Substitutions in a nanobody modelled against a Nonomuraea DUF5988 family protein

The target was a DUF5988 family protein from Nonomuraea, possibly a single domain of it.

Target sequence: MTVPSFNGSSSAVPPRSRREPVEVALEGGPADVPRTLHVMHDVVSAGKIKIPRNGGYEHFERVSVSVDSADPPIFRWTTRTKVAE

Starting nanobody, numbered sequentially along the chain: QVQLVESGGGLVQAGDSLRLSCAASGRSVNDYNIAWFRQAPGKEREFVAAILTRLGIMYYADSVRGRFTISKDNAKNTVNLRMNSLKSEDTAIYYCAATSPSSSYILRIEGLYDYWGQGTQVTVSS

The predicted pose of the binder on its target:
Amino acid sequence: MTVPSFNGSSSAVPPRSRREPVEVALEGGPADVPRTLHVMHDVVSAGKIKIPRNGGYEHFERVSVSVDSADPPIFRWTTRTKVAE
Amino acid sequence: QVQLVESGGGLVQAGDSLRLSCAASGRSVNDYNIAWFRQAPGKEREFVAAILTRLGIMYYADSVRGRFTISKDNAKNTVNLRMNSLKSEDTAIYYCAATSPSSSYILRIEGLYDYWGQGTQVTVSS
């Protein structure tokens, strides 16, 4: 339960944009959209994913986080937009 | 027009790791969404992994998820596929492919890709 505190070490925390990609789960939306993605950490922090599909984009938004777990963050389908840009 | 050349294939043993590279010339890798496909003898070509370079999104076929990692290297203008825990089932010719980043289609479908490399052979012996 108690998380050990990390001492202020001589190592700087790496820039978040250079960290390993994060596995996320997608809920909802069209069945042919992948259910698991890996995204750059900045994408997770932004809380929004758009997936190009059929002349538009499928939009997903991060659902609220719960307790610490090994489960991937979940992004839920919200809407589709048509426009290839 | 982008030209794609795969490299890094070879003969390895099950459990080994290998890194494939897809070198782009003529255009930046950031002008495209890029995927790896593979084809084993006597089988249909199948999707392996894709990177949506401008969106920072990567996704994988279920058979390789957790073992393979797709990434880009802007300095070398490459897209790479690191393959860990290789199995005999991974034996195939691996192709990289590119399509416009404004493509609005699901990137698992090989027919969406306009530019293809010639392939690199990966053979995993048990």

All structures and outcomes described here were computed, with predicted complexes assessed at their binding interface, and none was measured.

The first candidate combined L52->G and I57->V in the nanobody's CDR2, and it underperformed the starting design in silico. Both substitutions trimmed hydrophobic side chains, but neither design could be placed reliably on the target, so contacts offered no explanation. The starting design remained the running best.

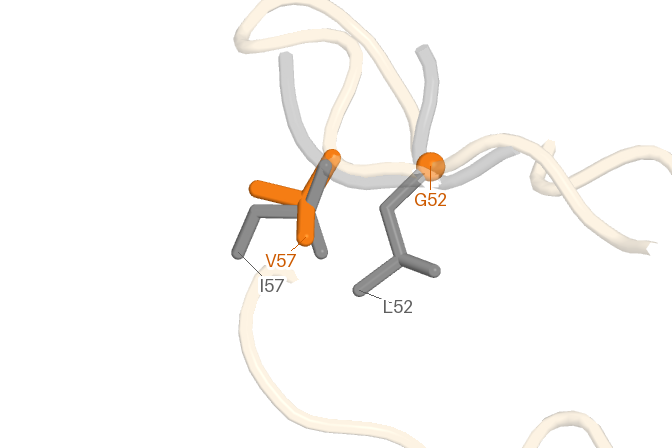
L52->G and I57->V, with the old binder overlaid on the new pose and no target residue near enough to draw; close-ups show old side chains in gray, new ones in orange and target residues in blue. These views use one predicted model apiece and draw its polar contacts as dashes; the text counts only contacts that most of the models share.

With M58->E, also in CDR2, the modelled interface deteriorated. A flexible nonpolar side chain became an acidic one, but the position of the nanobody stayed uncertain, and the substitution was discarded.

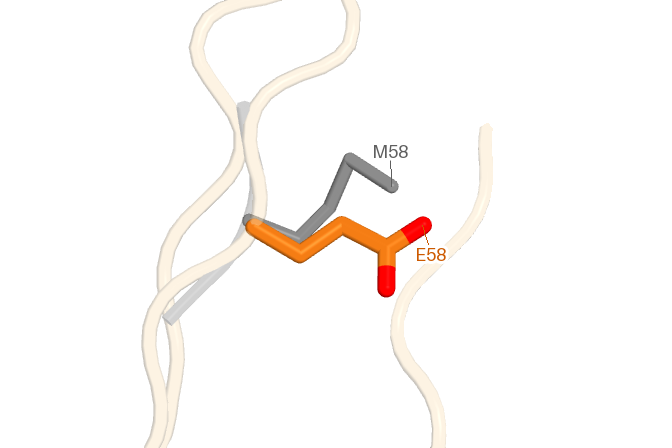
M58->E, with the old binder overlaid on the new pose and no target residue within drawing range.

The CDR2 substitution L55->N underperformed in silico and was dropped. It exchanged leucine for a polar amide of similar size, again without a dependable binding geometry to interpret.

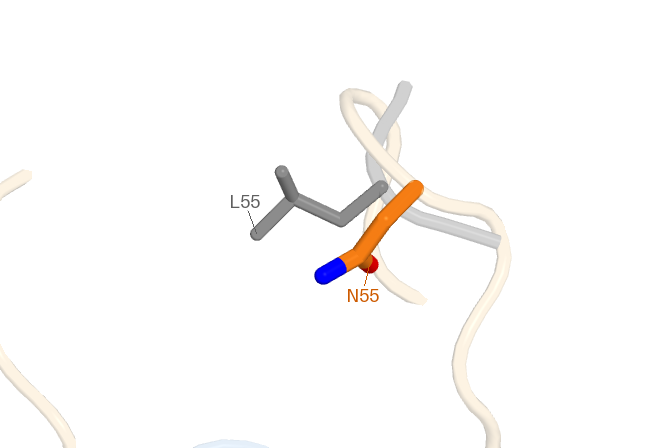
L55->N, with the old binder overlaid on the new pose and no target residue close enough to show.

Joining Y59->H in CDR2 to S102->I and I106->Y in CDR3 made the modelled interface deteriorate. This complex was also unresolved, so no individual substitution could be blamed, and the starting design was retained.

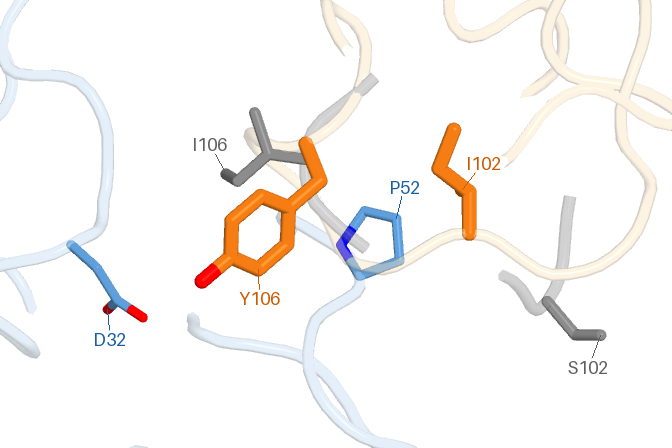
I106->Y and S102->I near target D32 and P52, with the old binder overlaid on the new pose.

Y105->H, in CDR3, improved the modelled interface greatly and became the running best. The nanobody now adopted a defined pose, with its H105 against target N54 and its neighboring S104 forming backbone hydrogen bonds to the target's R53 to G55 stretch. The smaller, more polar ring may have suited this turn, although the contact with N54 alone hardly explained so large a gain.

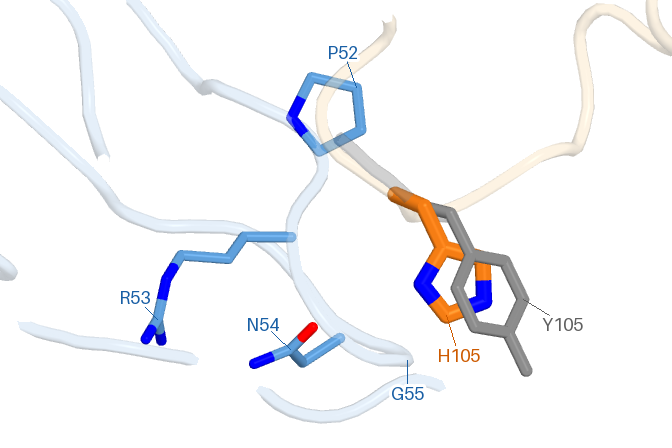
Y105->H beside target P52, R53, N54 and G55, with the old binder overlaid on the new pose.

On this new background, M58->E caused the modelled interface to deteriorate sharply. Binder M58 had rested against target P21, H38 and V39, while its backbone hydrogen-bonded to that of H38. With glutamate, the pose was no longer reliable. A carboxylate probably could not recover the cost of shedding water on this largely nonpolar surface, and methionine was kept.

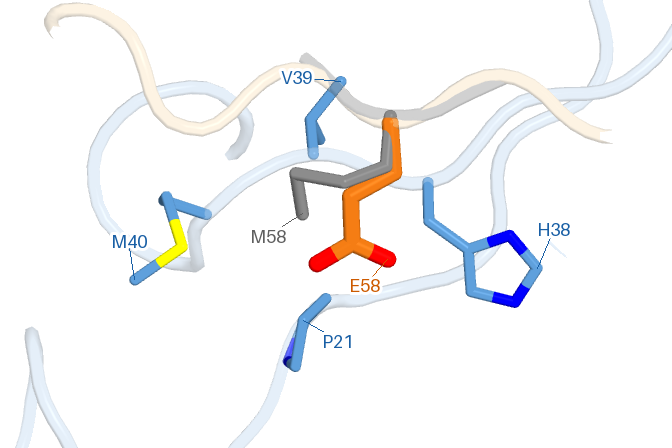
M58->E with target P21, H38, V39 and M40, the variant overlaid on the earlier design's pose.

A CDR3 candidate carrying S102->R, H105->Y and I106->P underperformed the running best in silico. Binder position 102 made no persistent contact as either residue, and the restored tyrosine lay against target P34 and I51 instead of N54. Binder I106 had touched target D32, V33 and R53 and shared a backbone hydrogen bond with P52, whereas proline held no lasting contact. The backbone bonds from binder S104 also disappeared. Proline lacks an amide hydrogen and may have disrupted this pairing, but its effect was not isolated. All three substitutions were discarded.

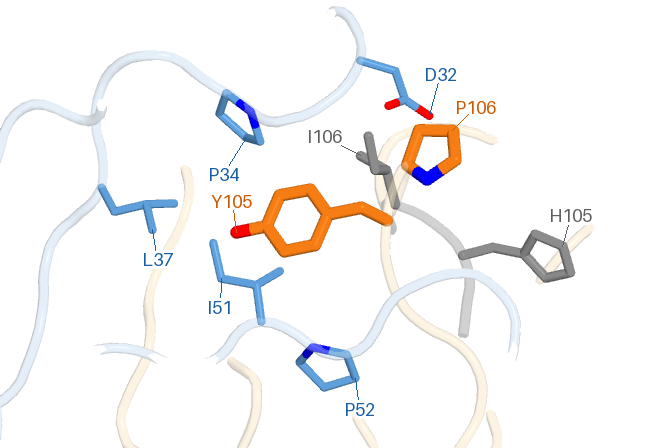
H105->Y and I106->P with target D32, P34, L37, I51 and P52, the old binder overlaid on the new pose.

The modelled interface improved with I57->L in CDR2 together with I106->Q and L112->V in CDR3. Where binder I57 had met target L37 and I51, leucine reached L37, V39 and I49 on the same hydrophobic strand surface. Binder Q106 gave up isoleucine's contacts with target D32, V33 and P52, stayed against R53, and hydrogen-bonded to N54, including its backbone. Position 112 remained without a regular partner.

Nearby, binder S102 gained a hydrogen bond to target Y57, and binder S104 gained contact with that tyrosine and a backbone bond to target G56. Binder L55 and H105 lost their contacts with target P52 and N54, respectively. A better hydrophobic fit and an amide suited to the polar turn were both plausible contributors, and the three substitutions entered the running best together.

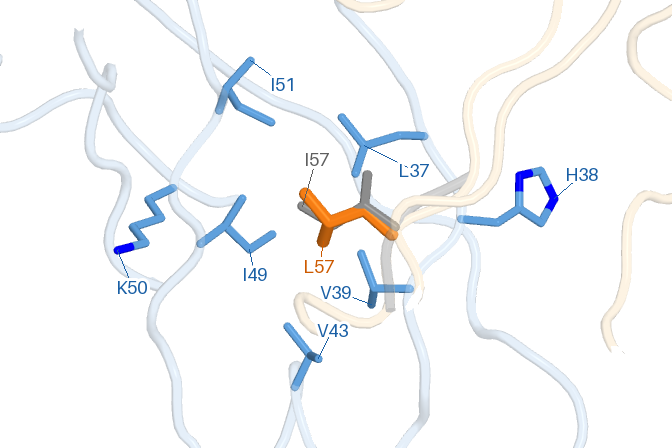
I57->L among target L37, H38, V39, V43, I49, K50 and I51.

L57->F underperformed by a wide margin in silico. The ring kept leucine's contacts with target L37, V39 and I49 and extended to V43. However, binder G56 lost its backbone hydrogen bond with target M40, binder S102 lost its bond to target Y57, and binder L55 moved from target K50 to P52. The bulkier side chain seemed to gain its reach by displacing its neighbors, and leucine was retained.

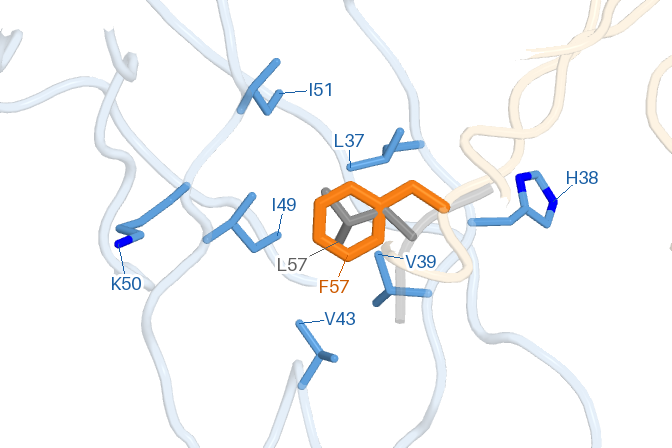
L57->F among target L37, H38, V39, V43, I49, K50 and I51.

After Y59->R in CDR2, the modelled interface deteriorated severely. Binder Y59 had lain on target P34 and I51, and the arginine variant had no trustworthy placement. Putting a charge on this nonpolar patch in place of a flat ring was the likely cause, and the substitution was rejected.

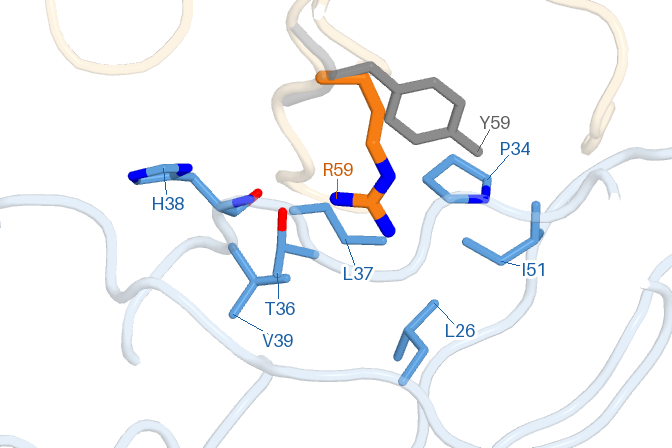
Y59->R with target L26, P34, T36, L37, H38, V39 and I51, the variant overlaid on the earlier design's pose.

Y59->F outperformed the running best in silico and was carried forward. Phenylalanine preserved the contacts with target P34 and I51 and added L37. Since only the hydroxyl had been removed, the patch appeared to prefer a wholly nonpolar ring.

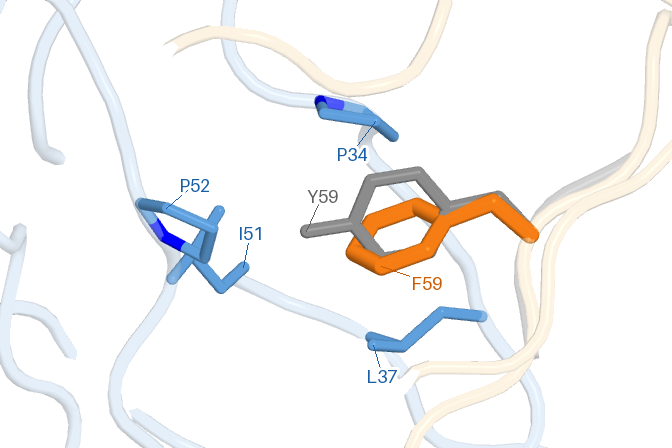
Y59->F beside target P34, L37, I51 and P52.

Combining L52->G and L57->F in CDR2 with S104->A in CDR3 led to a large deterioration of the modelled interface, and no reliable pose remained. Binder L52 had covered target P52, and binder L57 had contacted L37, V39 and I49. Binder S104 had made backbone bonds along target R53 to G56 and touched Y57 and V83. Phenylalanine at position 57 had already been costly alone, so the effects of the other two substitutions were unclear. None was kept.

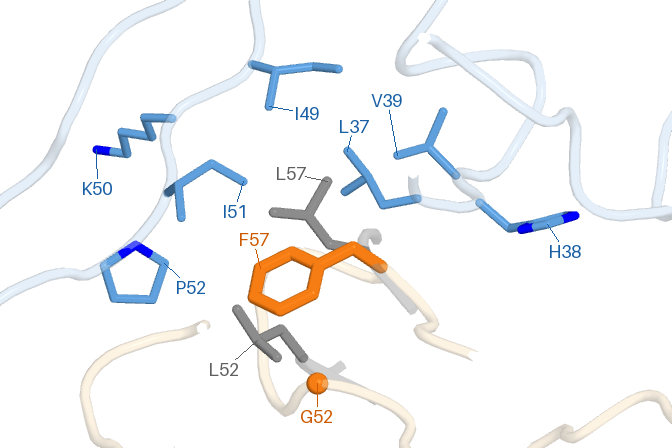
L57->F and L52->G with target L37, H38, V39, I49, K50, I51 and P52.

The candidate with M58->F and F59->I in CDR2 and L107->F in CDR3 underperformed in silico. Binder F58 retained methionine's contacts with target P21, H38, V39 and M40, including the backbone bond, and binder F107 stayed on target P52 as leucine had. Binder I59, by contrast, only grazed target L37 and left P34 and I51. The pose shifted, with binder L57 trading target L37 and I49 for I51, and binder Y60 leaving target H38. Despite new contacts from binder L55 and H105, loss of the ring at position 59 may have loosened the hydrophobic cluster. The running best was unchanged.

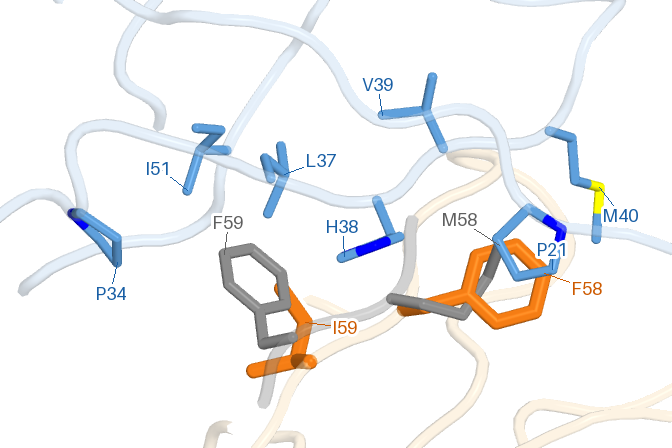
M58->F and F59->I with target P21, P34, L37, H38, V39, M40 and I51.

When F59->I was paired with S104->Y, the modelled interface deteriorated. Binder I59 had no sustained contact, and in a shifted pose binder Y104 took over the target P34, L37 and I51 patch. It formed a backbone bond with target P52 in place of serine's bonds along R53 to G56. Binder Q106 lost its contact with target R53 and its bond to the N54 backbone, while binder L57 exchanged target I49 for I51. The patch again accommodated an aromatic ring, but apparently at the expense of CDR3's hold on the turn, and the pair was dropped.

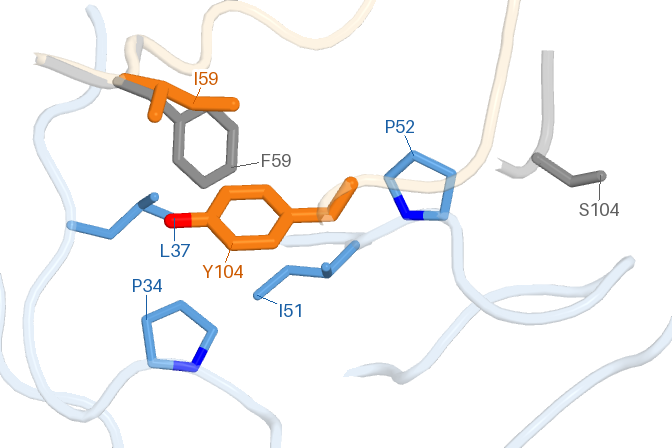
S104->Y and F59->I with target P34, L37, I51 and P52, the old binder overlaid on the new pose.

L55->V and L57->M in CDR2, with S103->I in CDR3, underperformed heavily in silico and were discarded. Binder L55 had leaned on target K50, binder L57 had occupied the L37, V39 and I49 surface, and binder S103 had only brushed target P52 and Y57. The variant could not be positioned with confidence. All the new side chains were hydrophobic, which suggested that shape mattered too, although no single cause could be identified.

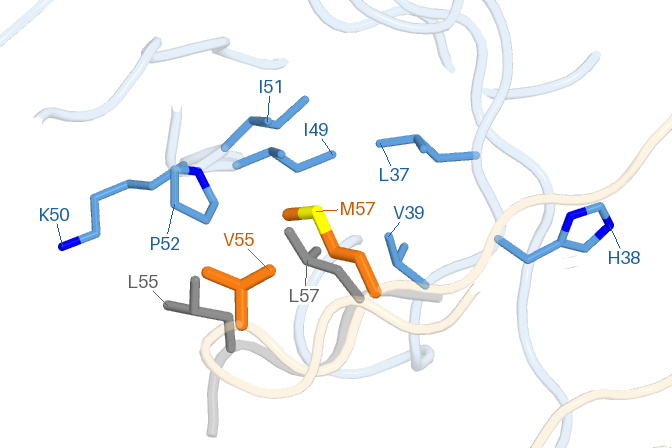
L57->M and L55->V with target L37, H38, V39, I49, K50, I51 and P52.

With T99->V and R108->P in CDR3, the modelled interface improved, and the candidate became the running best. Binder position 99 had no consistent target contact before or after, and proline gave up arginine's marginal contact with target P34. The backbone bonds to target R53, N54 and G55 passed from binder S104 to H105, shifting the loop's register by one residue. The substitutions may therefore have acted through loop shape, with proline restricting the backbone, but their contributions were not separated.

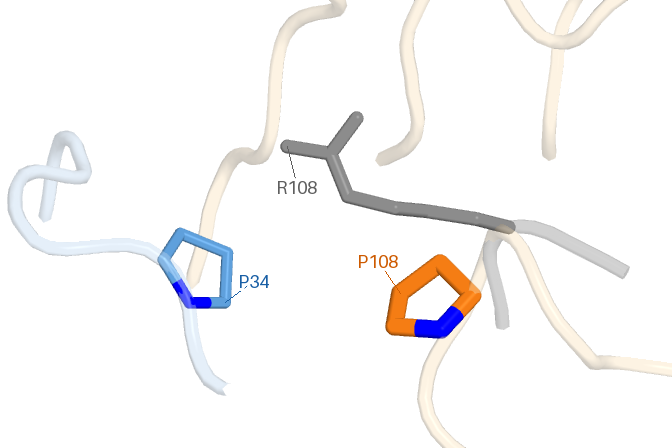
R108->P near target P34.

This was the best design overall. It carried I57->L, Y59->F, T99->V, Y105->H, I106->Q, R108->P and L112->V, had a confidently predicted interface, and far outperformed the starting design in silico.

Final nanobody sequence: QVQLVESGGGLVQAGDSLRLSCAASGRSVNDYNIAWFRQAPGKEREFVAAILTRLGLMFYADSVRGRFTISKDNAKNTVNLRMNSLKSEDTAIYYCAAVSPSSSHQLPIEGVYDYWGQGTQVTVSS

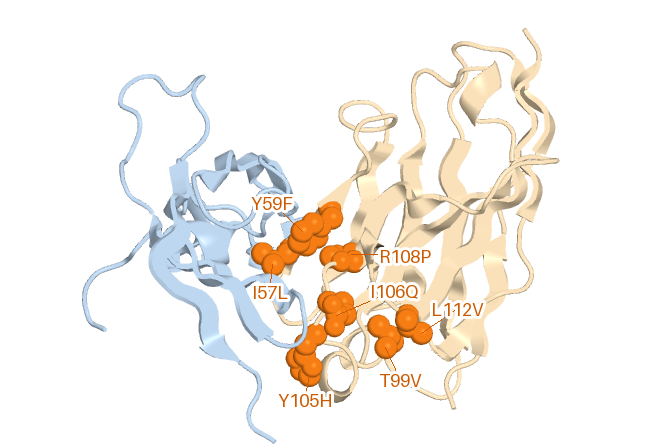
The whole final complex, with the target in pale blue, the binder in pale orange and side chains that differ from the start as orange spheres.

For this target, the predictions favored a nonpolar CDR2 lying along the strand that contains target L37 to V39. The preferred binder residues were leucine at 57 against target L37, V39 and I49, an uncharged residue such as methionine at 58 against P21 and H38 to M40, and phenylalanine at 59 over P34, L37 and I51. Backbone bonds from binder G56 and M58 to target M40 and H38 secured this segment. Around it, binder L52 and L55 met target P52 and K50, and framework Y60 and R65 met target H38 and T36.

In CDR3, the predictions favored backbone pairing with the target's P52 to G55 stretch. Binder H105 provided much of it and also contacted target Y57 and V83, the polar Q106 hydrogen-bonded to target N54, and the hydrophobic L107 lay against target D32 and R53 while bonding to the P52 backbone. The clearest things to avoid in the binder were glutamate at 58, arginine at 59 and phenylalanine at 57. Isoleucine at 59, tyrosine at 104 and proline at 106 were also disfavored, though only in combination with other substitutions.